# Questions on a Nanobody Interface: LppP/LprE Family Lipoprotein

The target is an LppP/LprE family lipoprotein from Mycobacteriaceae.

Target sequence: MSEVDVAVAGLERLREDLEWRVSEAGGPTVAGVSWAHAIVPEGTVSTPDHVLLFCDGRFVGTATAEPRPYTRVVAASGDTVTVEYRWIVGDEPLAAPAGSGKVRYQVTADGVTPLNPPPWSETELS

Starting nanobody, numbered sequentially along the chain: DVQLVESGGGLVQPGGSLRLSCAASESSLSIDDMAWYRQGPGEQRELVAVIDIFGFEMYADSVKGRFTISRDNAKNMVYLLMSNLRPEDTAVYYCNRGTNDPWGQGTQVTVSS

The two are predicted to dock like this:
Amino acid sequence: MSEVDVAVAGLERLREDLEWRVSEAGGPTVAGVSWAHAIVPEGTVSTPDHVLLFCDGRFVGTATAEPRPYTRVVAASGDTVTVEYRWIVGDEPLAAPAGSGKVRYQVTADGVTPLNPPPWSETELS
Amino acid sequence: DVQLVESGGGLVQPGGSLRLSCAASESSLSIDDMAWYRQGPGEQRELVAVIDIFGFEMYADSVKGRFTISRDNAKNMVYLLMSNLRPEDTAVYYCNRGTNDPWGQGTQVTVSS
Repeated sequence: MSEVDVAVAGLERLREDLEWRVSEAGGPTVAGVSWAHAIVPEGTVSTPDHVLLFCDGRFVGTATAEPRPYTRVVAASGDTVTVEYRWIVGDEPLAAPAGSGKVRYQVTADGVTPLNPPPWSETELS
Repeated sequence: DVQLVESGGGLVQPGGSLRLSCAASESSLSIDDMAWYRQGPGEQRELVAVIDIFGFEMYADSVKGRFTISRDNAKNMVYLLMSNLRPEDTAVYYCNRGTNDPWGQGTQVTVSS
């Protein structure tokens, strides 16, 4: 079982009967940074996803503490991974959210550090 | 196309509660995400809550902690339980699958002292 598979299996499940699966992965960069995008199989566009981050093959954390829908890795270079997040603004279709923003994450052996504030409000959780 | 009928609206005082219902007459909703939207006077329609096929709930910041979306697939129903209502919640409320389906008539919620 790969280090990625072990890390994914260790994620808190959204529901006990729903396993995370890697949909896409990338890296390593020249700085040894890699990533994995985890989804729930058979989910919808509204089902939350996770991004797992690795330094020199070791899992160091997820991009966000809680999973989010509309999450996509768009770049990885050096010690930085860029994640695009989308969200619904009005009454547009759920498959075509109008909101968009990116967060850059510095990934080191010590963990994951966002380099800019999240484009959504952290207080959405109550 | 799925025909959806909203009900359960009414006039309520601030701090009050209402439960809205969303019914489909011809099609099963069990394989769709379901959402509630609202449109206040002079405003654009906005998303209030989403429930996915697995039962995961997501809410707009303005209603988080006060509203609860739920589904009962056996009854082919979706609900919005609204608590601690405020005048700002006054709107016509709509349910939809979040697709290009036609909007229903909605159900009016009026929060006034």

All structures and binding outcomes here are computed, the outcomes being estimates from predicted interface scores; nothing has been measured.

## The Tip of CDR2, with CDR3 Alongside

What happens when the mutant F54Y + R97T + N100F changes one CDR2 residue and two CDR3 residues?

Prediction: this mutant is strongly disfavored by the calculation, so the starting design stays the best so far. In that design, the binder's F54 rests against target L18, V40, E42, G43 and T47, while its backbone hydrogen-bonds to target R15. Y54 keeps the backbone bond and its side chain gains one to the backbone of E42, but contact with V40, G43 and T47 goes. F100 gains contact with target P93, T97 touches nothing steadily, and G98 loses its backbone pairing with target L94. One inference is that tyrosine's polar hydroxyl suits this partly greasy site less well, though three mutations share the result.

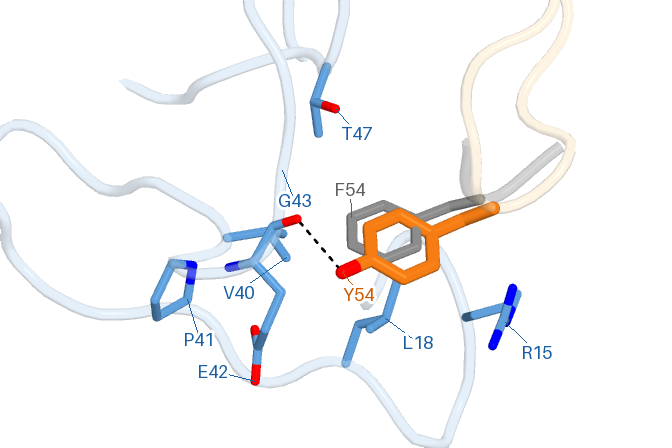
Close-up of F54Y, with the old side chain in gray, the new one in orange and target residues, including R15, L18, V40 and E42, in blue. Only one of the repeated predictions is pictured each time, with dashes for its possible hydrogen bonds; the text goes by what most predictions agree on, which may be fewer bonds.

Does a larger aromatic at 54 help, when F56 also becomes leucine in F54W + F56L?

Prediction: the mutant ranks lower, and the starting design is kept. W54 holds the backbone bond to target R15 and still meets L18, V40, E42 and G43, but not T47. L56 touches target L14 and no longer P48, which M58 now reaches. Elsewhere, the binder's D52 loses its hydrogen bond to target T47, and L47 its backbone bond to target G90. Tryptophan's extra bulk may fit less comfortably, but the two mutations cannot be separated.

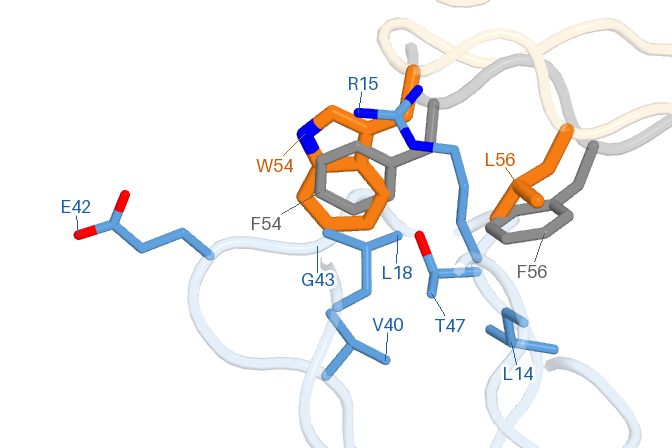
Close-up of F54W and F56L with target residues L14, R15, L18, V40, E42, G43 and T47.

What if the CDR2 aromatics become leucine and glutamate, and a CDR3 glycine gains a side chain, in F54L + F56E + G98L?

Prediction: the mutant is expected to hurt badly, and the best design so far does not change. The model settles on no reliable arrangement, so the new contacts cannot be read. At stake are F54's broad contact, F56's contact with target L14 and P48, and G98's backbone pairing with target L94. A plausible contributor is the charge that F56E places beside nonpolar residues.

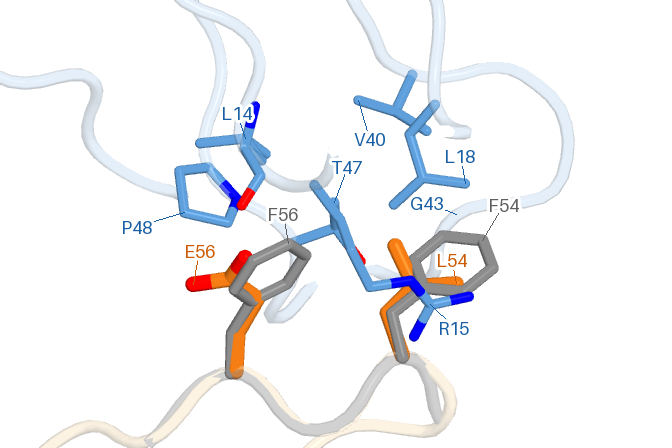
F54L and F56E laid onto the earlier design's pose, near target residues L14, R15, L18, V40 and P48.

## CDR1 and Its Neighbours

How does D33P + F56A + R97L + G98K fare, with mutations in CDR1, CDR2 and CDR3?

Prediction: the modelled interaction gets much weaker, and the mutant is set aside. Again no dependable pose emerges. In the best design so far, the binder's D33 hydrogen-bonds to target T44 and S46. Proline's side chain cannot make such bonds, and alanine offers far less surface than F56, so both losses may matter. Four simultaneous mutations prevent assigning blame.

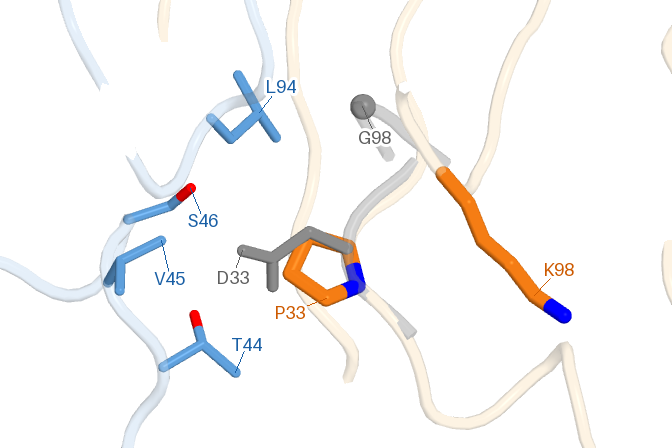
D33P and G98K laid onto the earlier design's pose, near target residues T44, V45, S46 and L94.

Can D33 become its uncharged relative while two CDR2 side chains also change, in D33N + D52L + M58S?

Prediction: this mutant ranks far lower, leaving the best design so far in place. Its binding arrangement is not modelled with confidence. Before the change, D33 bonds to target T44 and S46, D52 bonds to target T47, and M58 rests against target S46 and P69. Leucine cannot replace D52's side-chain hydrogen bond, and serine is much smaller than methionine; either could contribute.

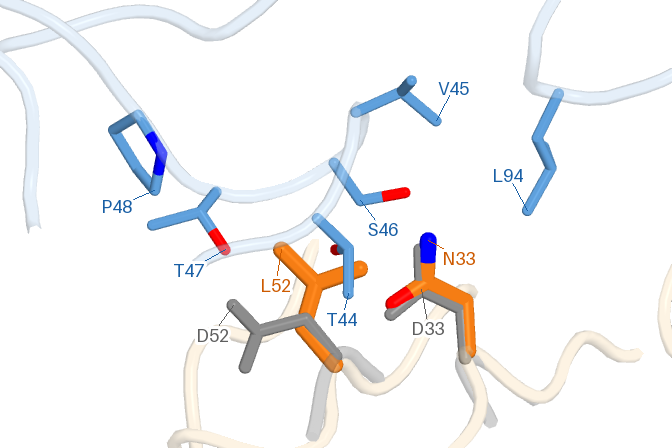
D33N and D52L laid onto the earlier design's pose, near target residues T44, S46, T47 and L94.

What do two CDR1 mutations and one in CDR2 do in L29I + I31G + E57T?

Prediction: the mutant is favored by the calculation and becomes the best design so far. None of the three positions has a steady target contact before or after, so the contacts do not explain the gain, nor show which mutation matters.

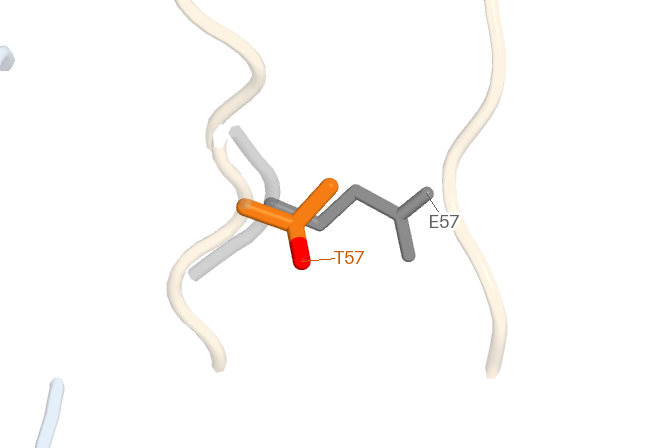
Close-up of E57T, where no target residue is close enough to be drawn.

With those three mutations carried forward, what does D33P + V50T + F54I + N100T do?

Prediction: it is expected to be very harmful, and is not carried forward. P33 loses the hydrogen bonds to target T44 and S46 and touches L94 instead. T50 shifts from target L94 to L125. I54 keeps its backbone bond to target R15 but, of the side-chain contacts, only those with L18 and T47. T100 has no steady contact. Isoleucine's smaller, non-aromatic side chain may cover too little, though the other mutations are confounding.

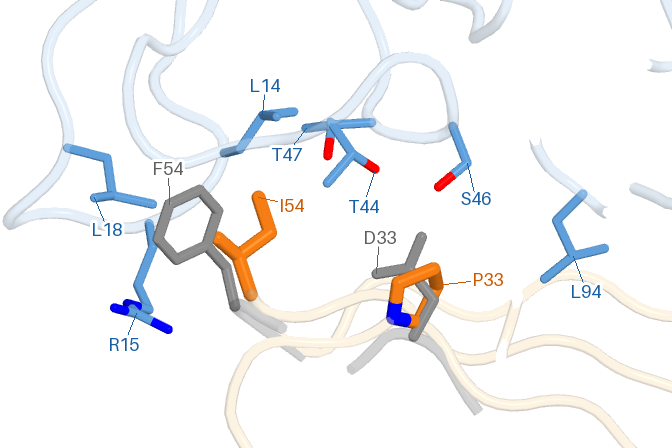
Close-up of F54I and D33P with target residues L14, R15, L18, T44, S46, T47 and L94.

What if proline enters at both 33 and 57, with a CDR3 aromatic, in D33P + T57P + D101Y?

Prediction: the calculation strongly disfavors it, so the best design so far stands. P33 touches target S46 and L94 but loses D33's hydrogen bonds. Positions 57 and 101 meet nothing steadily in either design. The lost polar contacts are therefore a reasonable suspect, although proline at 57 could also disturb the loop. L47's backbone bond to target G90 disappears too.

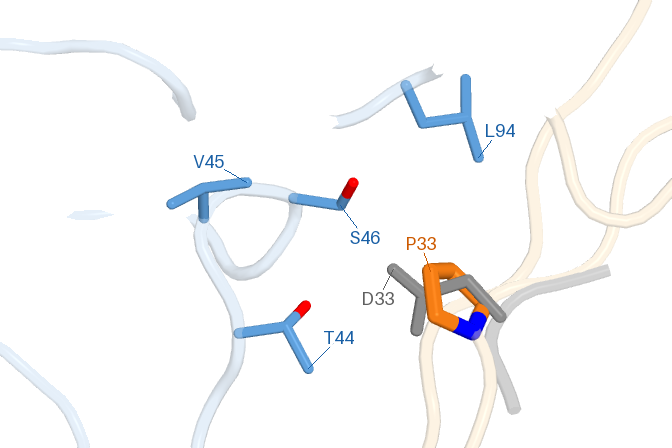
Close-up of D33P with target residues T44, V45, S46 and L94.

## Along CDR2

Is a charge acceptable at 54 if Y59 becomes leucine, in F54D + Y59L?

Prediction: the modelled interaction gets much weaker, and the mutant is dropped. D54 retains only the backbone bond to target R15; every side-chain contact made by F54 is gone. L59 gains a backbone pairing with target S126, which evidently does not compensate. Exchanging a large nonpolar ring for a small charged group is the likeliest reason.

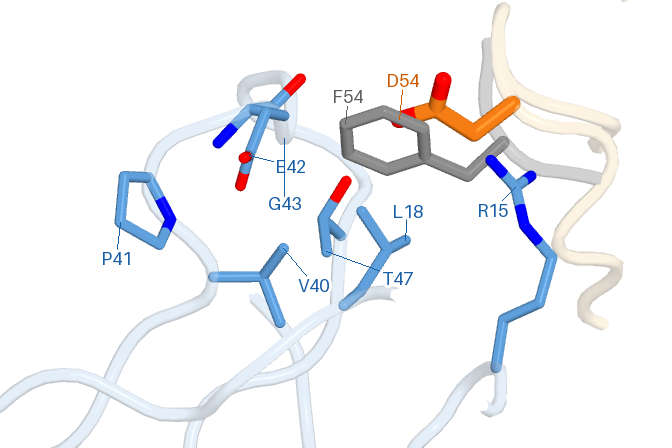
Close-up of F54D with target residues R15, L18, V40, P41, E42, G43 and T47.

Do two phenylalanines help in I53F + Y59F?

Prediction: no, this mutant ranks far lower and the best design so far is retained. F53 still touches target T44, as I53 did, and F59 gains a backbone pairing with target S126. Meanwhile D33 loses its bond to target S46, D52 its bond to T47, and L47 its backbone bond to G90. The bulkier ring at 53 may displace its neighbours, but Y59F changed alongside it.

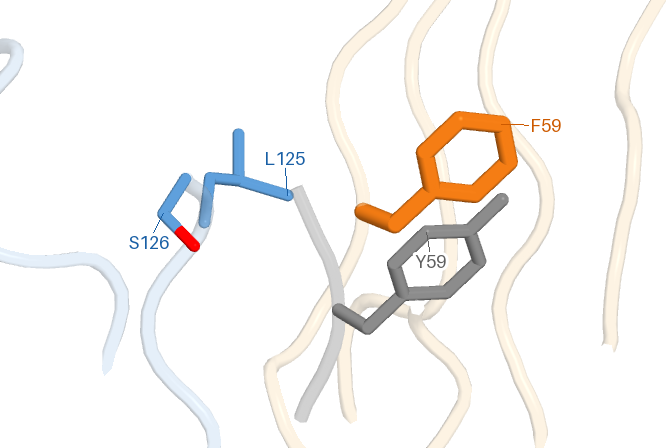
Close-up of Y59F with target residues L125 and S126.

What follows from new side chains at three contact positions, D52H + F54K + G98M?

Prediction: the mutant is predicted to be very harmful and is discarded. H52 keeps a hydrogen bond to target T47 but loses contact with S46. K54 keeps the backbone bond to target R15 and otherwise meets only E42, an oppositely charged partner. M98 gains contact with target T44, L94 and A95. More contact at 98 does not rescue the mutant; losing F54's nonpolar surface plausibly outweighs it.

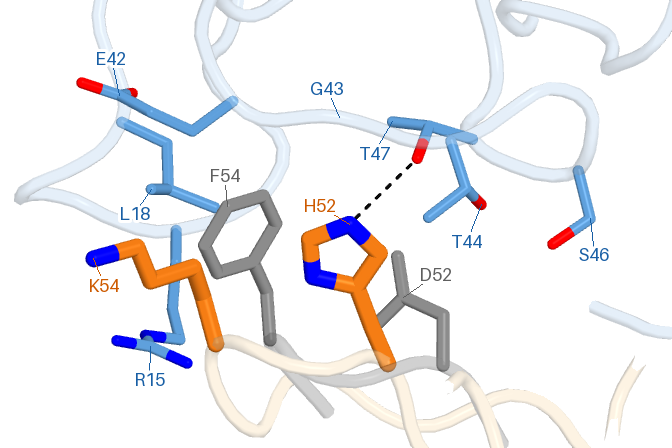
Close-up of F54K and D52H with target residues R15, L18, E42, G43, T44, S46 and T47.

## The Centre of CDR2

Can D52 grow longer while F56 gains a hydroxyl, in D52E + F56Y?

Prediction: the mutant ranks higher and becomes the best design so far. E52 keeps D52's hydrogen bond to target T47 and its contact with S46, and adds side-chain contact with T47. Y56 stays against target L14 and P48 but gives up R15, L18 and T47. M58 gains target S46, while V50 loses L94. The longer acid's wider reach may help, but the gain belongs to the pair.

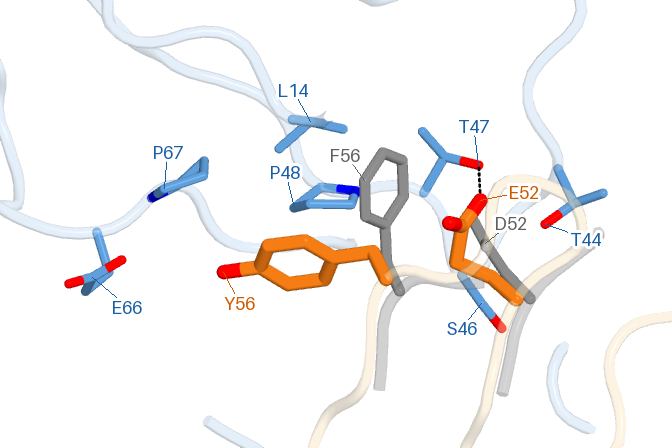
Close-up of F56Y and D52E with target residues L14, T44, S46, T47, P48, E66 and P67.

What does reversing position 52 do beside two threonines, in D33T + V50T + E52D?

Prediction: it is expected to hurt a great deal, so E52 and the rest of the best design remain. T33 keeps a hydrogen bond to target S46 but not to T44. T50 still touches target L125, as V50 did. D52 preserves the bond to target T47 while losing its side-chain contacts there and at S46. Trading an acid for an uncharged residue at 33 may contribute, but is not isolated.

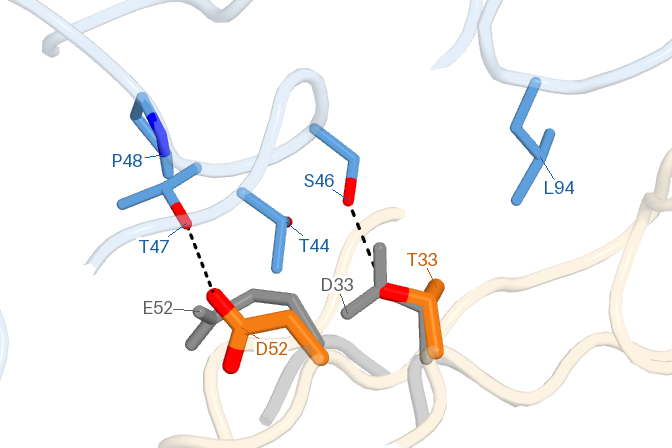
Close-up of D33T and E52D with target residues T44, S46, T47, P48 and L94.

How are three reshaped CDR2 side chains received in I53M + Y56V + M58Y?

Prediction: the calculation disfavors them heavily, and the best design so far is unchanged. No trustworthy pose shows the new contacts. Previously I53 touches target T44, Y56 touches L14 and P48, and M58 spans S46, P69 and L125. Valine's smaller surface at 56 is one possible cause among three.

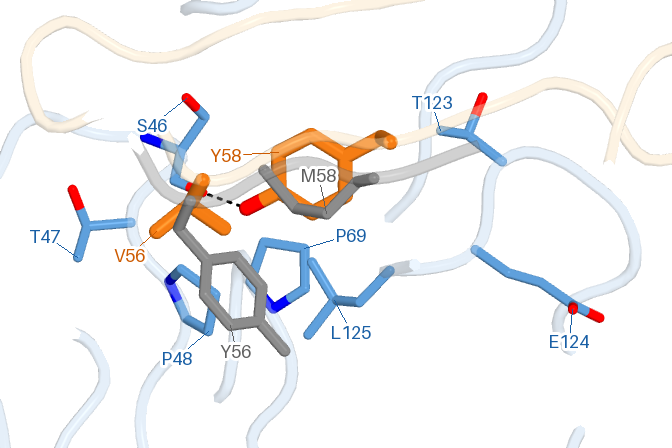
Close-up of M58Y and Y56V with target residues S46, T47, P48, P69, T123, E124 and L125.

## The Far Side of CDR2, with CDR1 and CDR3

Would two added tyrosines improve V50Y + Y59I + G98Y?

Prediction: this mutant ranks far lower and goes no further. Y50 moves from target L125 to S46 and L94. I59 pairs its backbone with target E124 instead of S126. Y98 touches target L94 and A95 but loses glycine's backbone bond to L94. A large side chain at 98 may disrupt that close pairing, though all three mutations could matter.

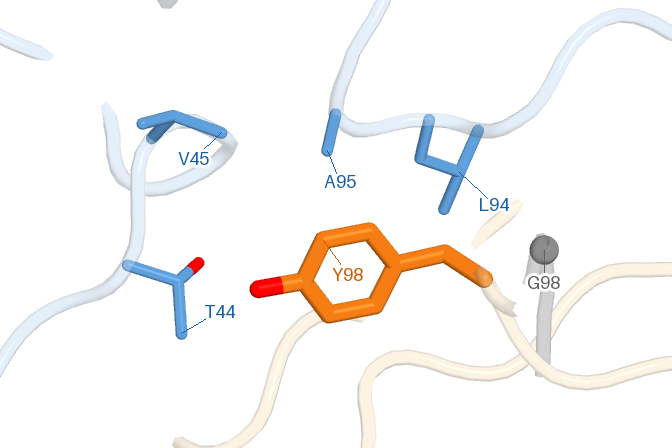
Close-up of G98Y with target residues T44, V45, L94 and A95.

What if the CDR2 tip becomes polar in I53F + F54N + Y59T?

Prediction: the modelled interaction gets much weaker, and nothing is carried forward. The pose is too uncertain to read. F54's broad side-chain contact and Y59's backbone bond to target S126 are what the best design so far has to lose. Asparagine is small and polar, a poor substitute for a nonpolar ring.

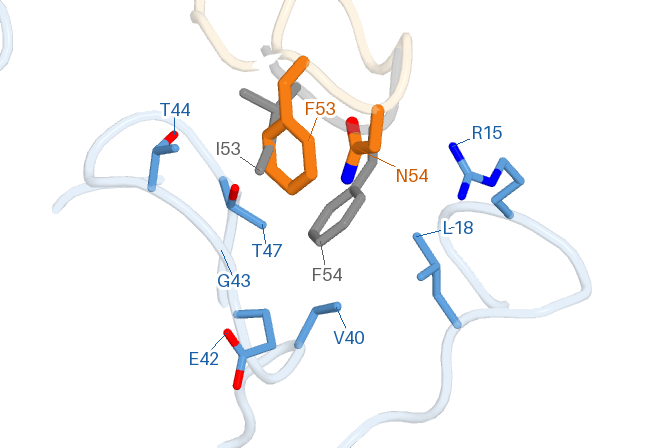
F54N and I53F laid onto the earlier design's pose, near target residues R15, L18, V40, E42, G43, T44 and T47.

Can charge replace an aromatic at 56 and a glycine at 98, in Y56R + Y59G + G98D?

Prediction: the mutant is expected to be very harmful, and the best design so far holds its place. The model gives no firm placement. Y56 had rested against target L14 and P48, and G98 had paired with L94. Arginine's charge is an unlikely match for that nonpolar pair, but the mutations at 59 and 98 remain confounding.

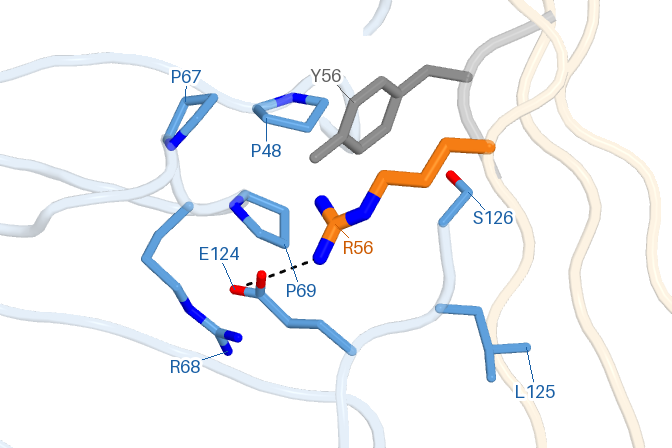
Close-up of Y56R with target residues P48, P67, R68, P69, E124, L125 and S126.

Finally, what does D32N + E52D + Y56I + Y59P do across CDR1 and CDR2?

Prediction: this mutant is favored by the calculation and replaces the best design so far. D52 keeps the hydrogen bond to target T47. I56 holds target L14 and P48 and adds L18, consistent with a nonpolar side chain suiting that spot. V50 regains target L94, and M58 adds P48. P59 gives up the backbone bond to target S126, so that bond seems dispensable here. N32 has no steady contact, and the four mutations cannot be ranked.

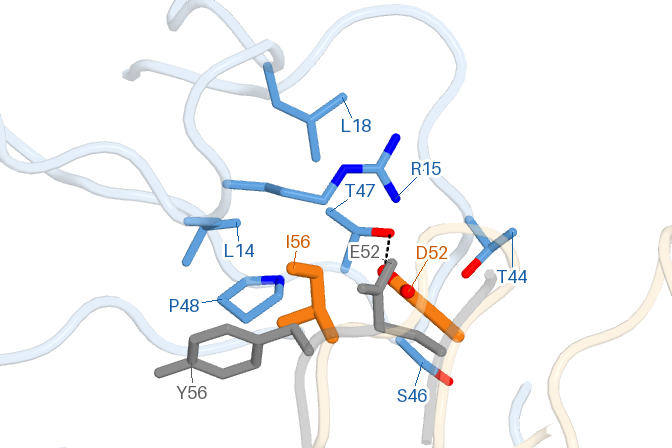
Close-up of Y56I and E52D with target residues L14, R15, L18, T44, S46, T47 and P48.

## The Finished Interface

The last mutant is the overall best, and is predicted to bind far better than the starting design.

Final nanobody: DVQLVESGGGLVQPGGSLRLSCAASESSISGNDMAWYRQGPGEQRELVAVIDIFGITMPADSVKGRFTISRDNAKNMVYLLMSNLRPEDTAVYYCNRGTNDPWGQGTQVTVSS

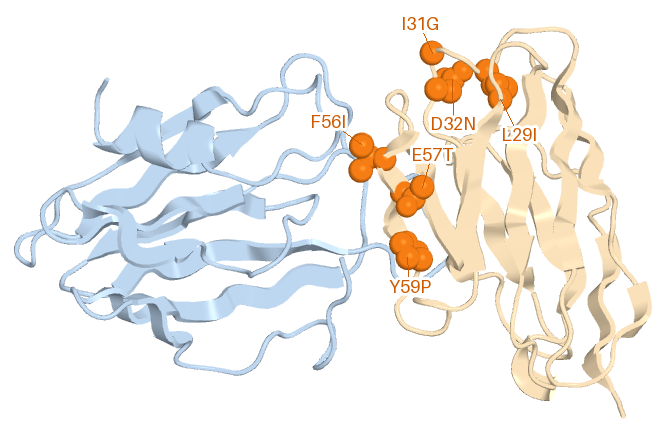
The whole final complex, with the target pale blue, the binder pale orange and the side chains that differ from the start as orange spheres.

## What This Target Wants from a Binder

The predictions favor phenylalanine at 54, against target L18, V40, E42 and G43. Larger, smaller, polar and charged replacements all rank lower, though always in company. At 56 they favor a sizeable, mostly nonpolar side chain near target L14 and P48: phenylalanine, tyrosine and isoleucine all appear in successive best designs, whereas mutants with leucine, valine, alanine, glutamate or arginine there fall behind.

Polar contacts matter beside these. An acid at 52 can bond to target T47, and either length can appear in a favored mutant. D33 bonds to target T44 and S46; every mutant replacing it ranks much lower, never in isolation. Keeping I53, V50 and M58 is also the cautious choice, since no mutant altering them is favored.

In CDR3, the predictions favor glycine at 98, where its backbone meets target L94; all larger residues tried there come with heavy losses. Position 59 is less clear: proline appears in the final design, but other replacements sit in disfavored mutants.

The framework was never varied, but its modelled role is consistent: R45 forms a salt bridge with target D91, Y37 and W103 rest against that same residue, and L47 meets I88 and G90. One thing to watch is the binder's D61, whose negative charge lies close to target E124. Above all, avoid putting charge or small polar groups where F54 sits, and avoid giving up D33's hydrogen bonds for new contacts elsewhere.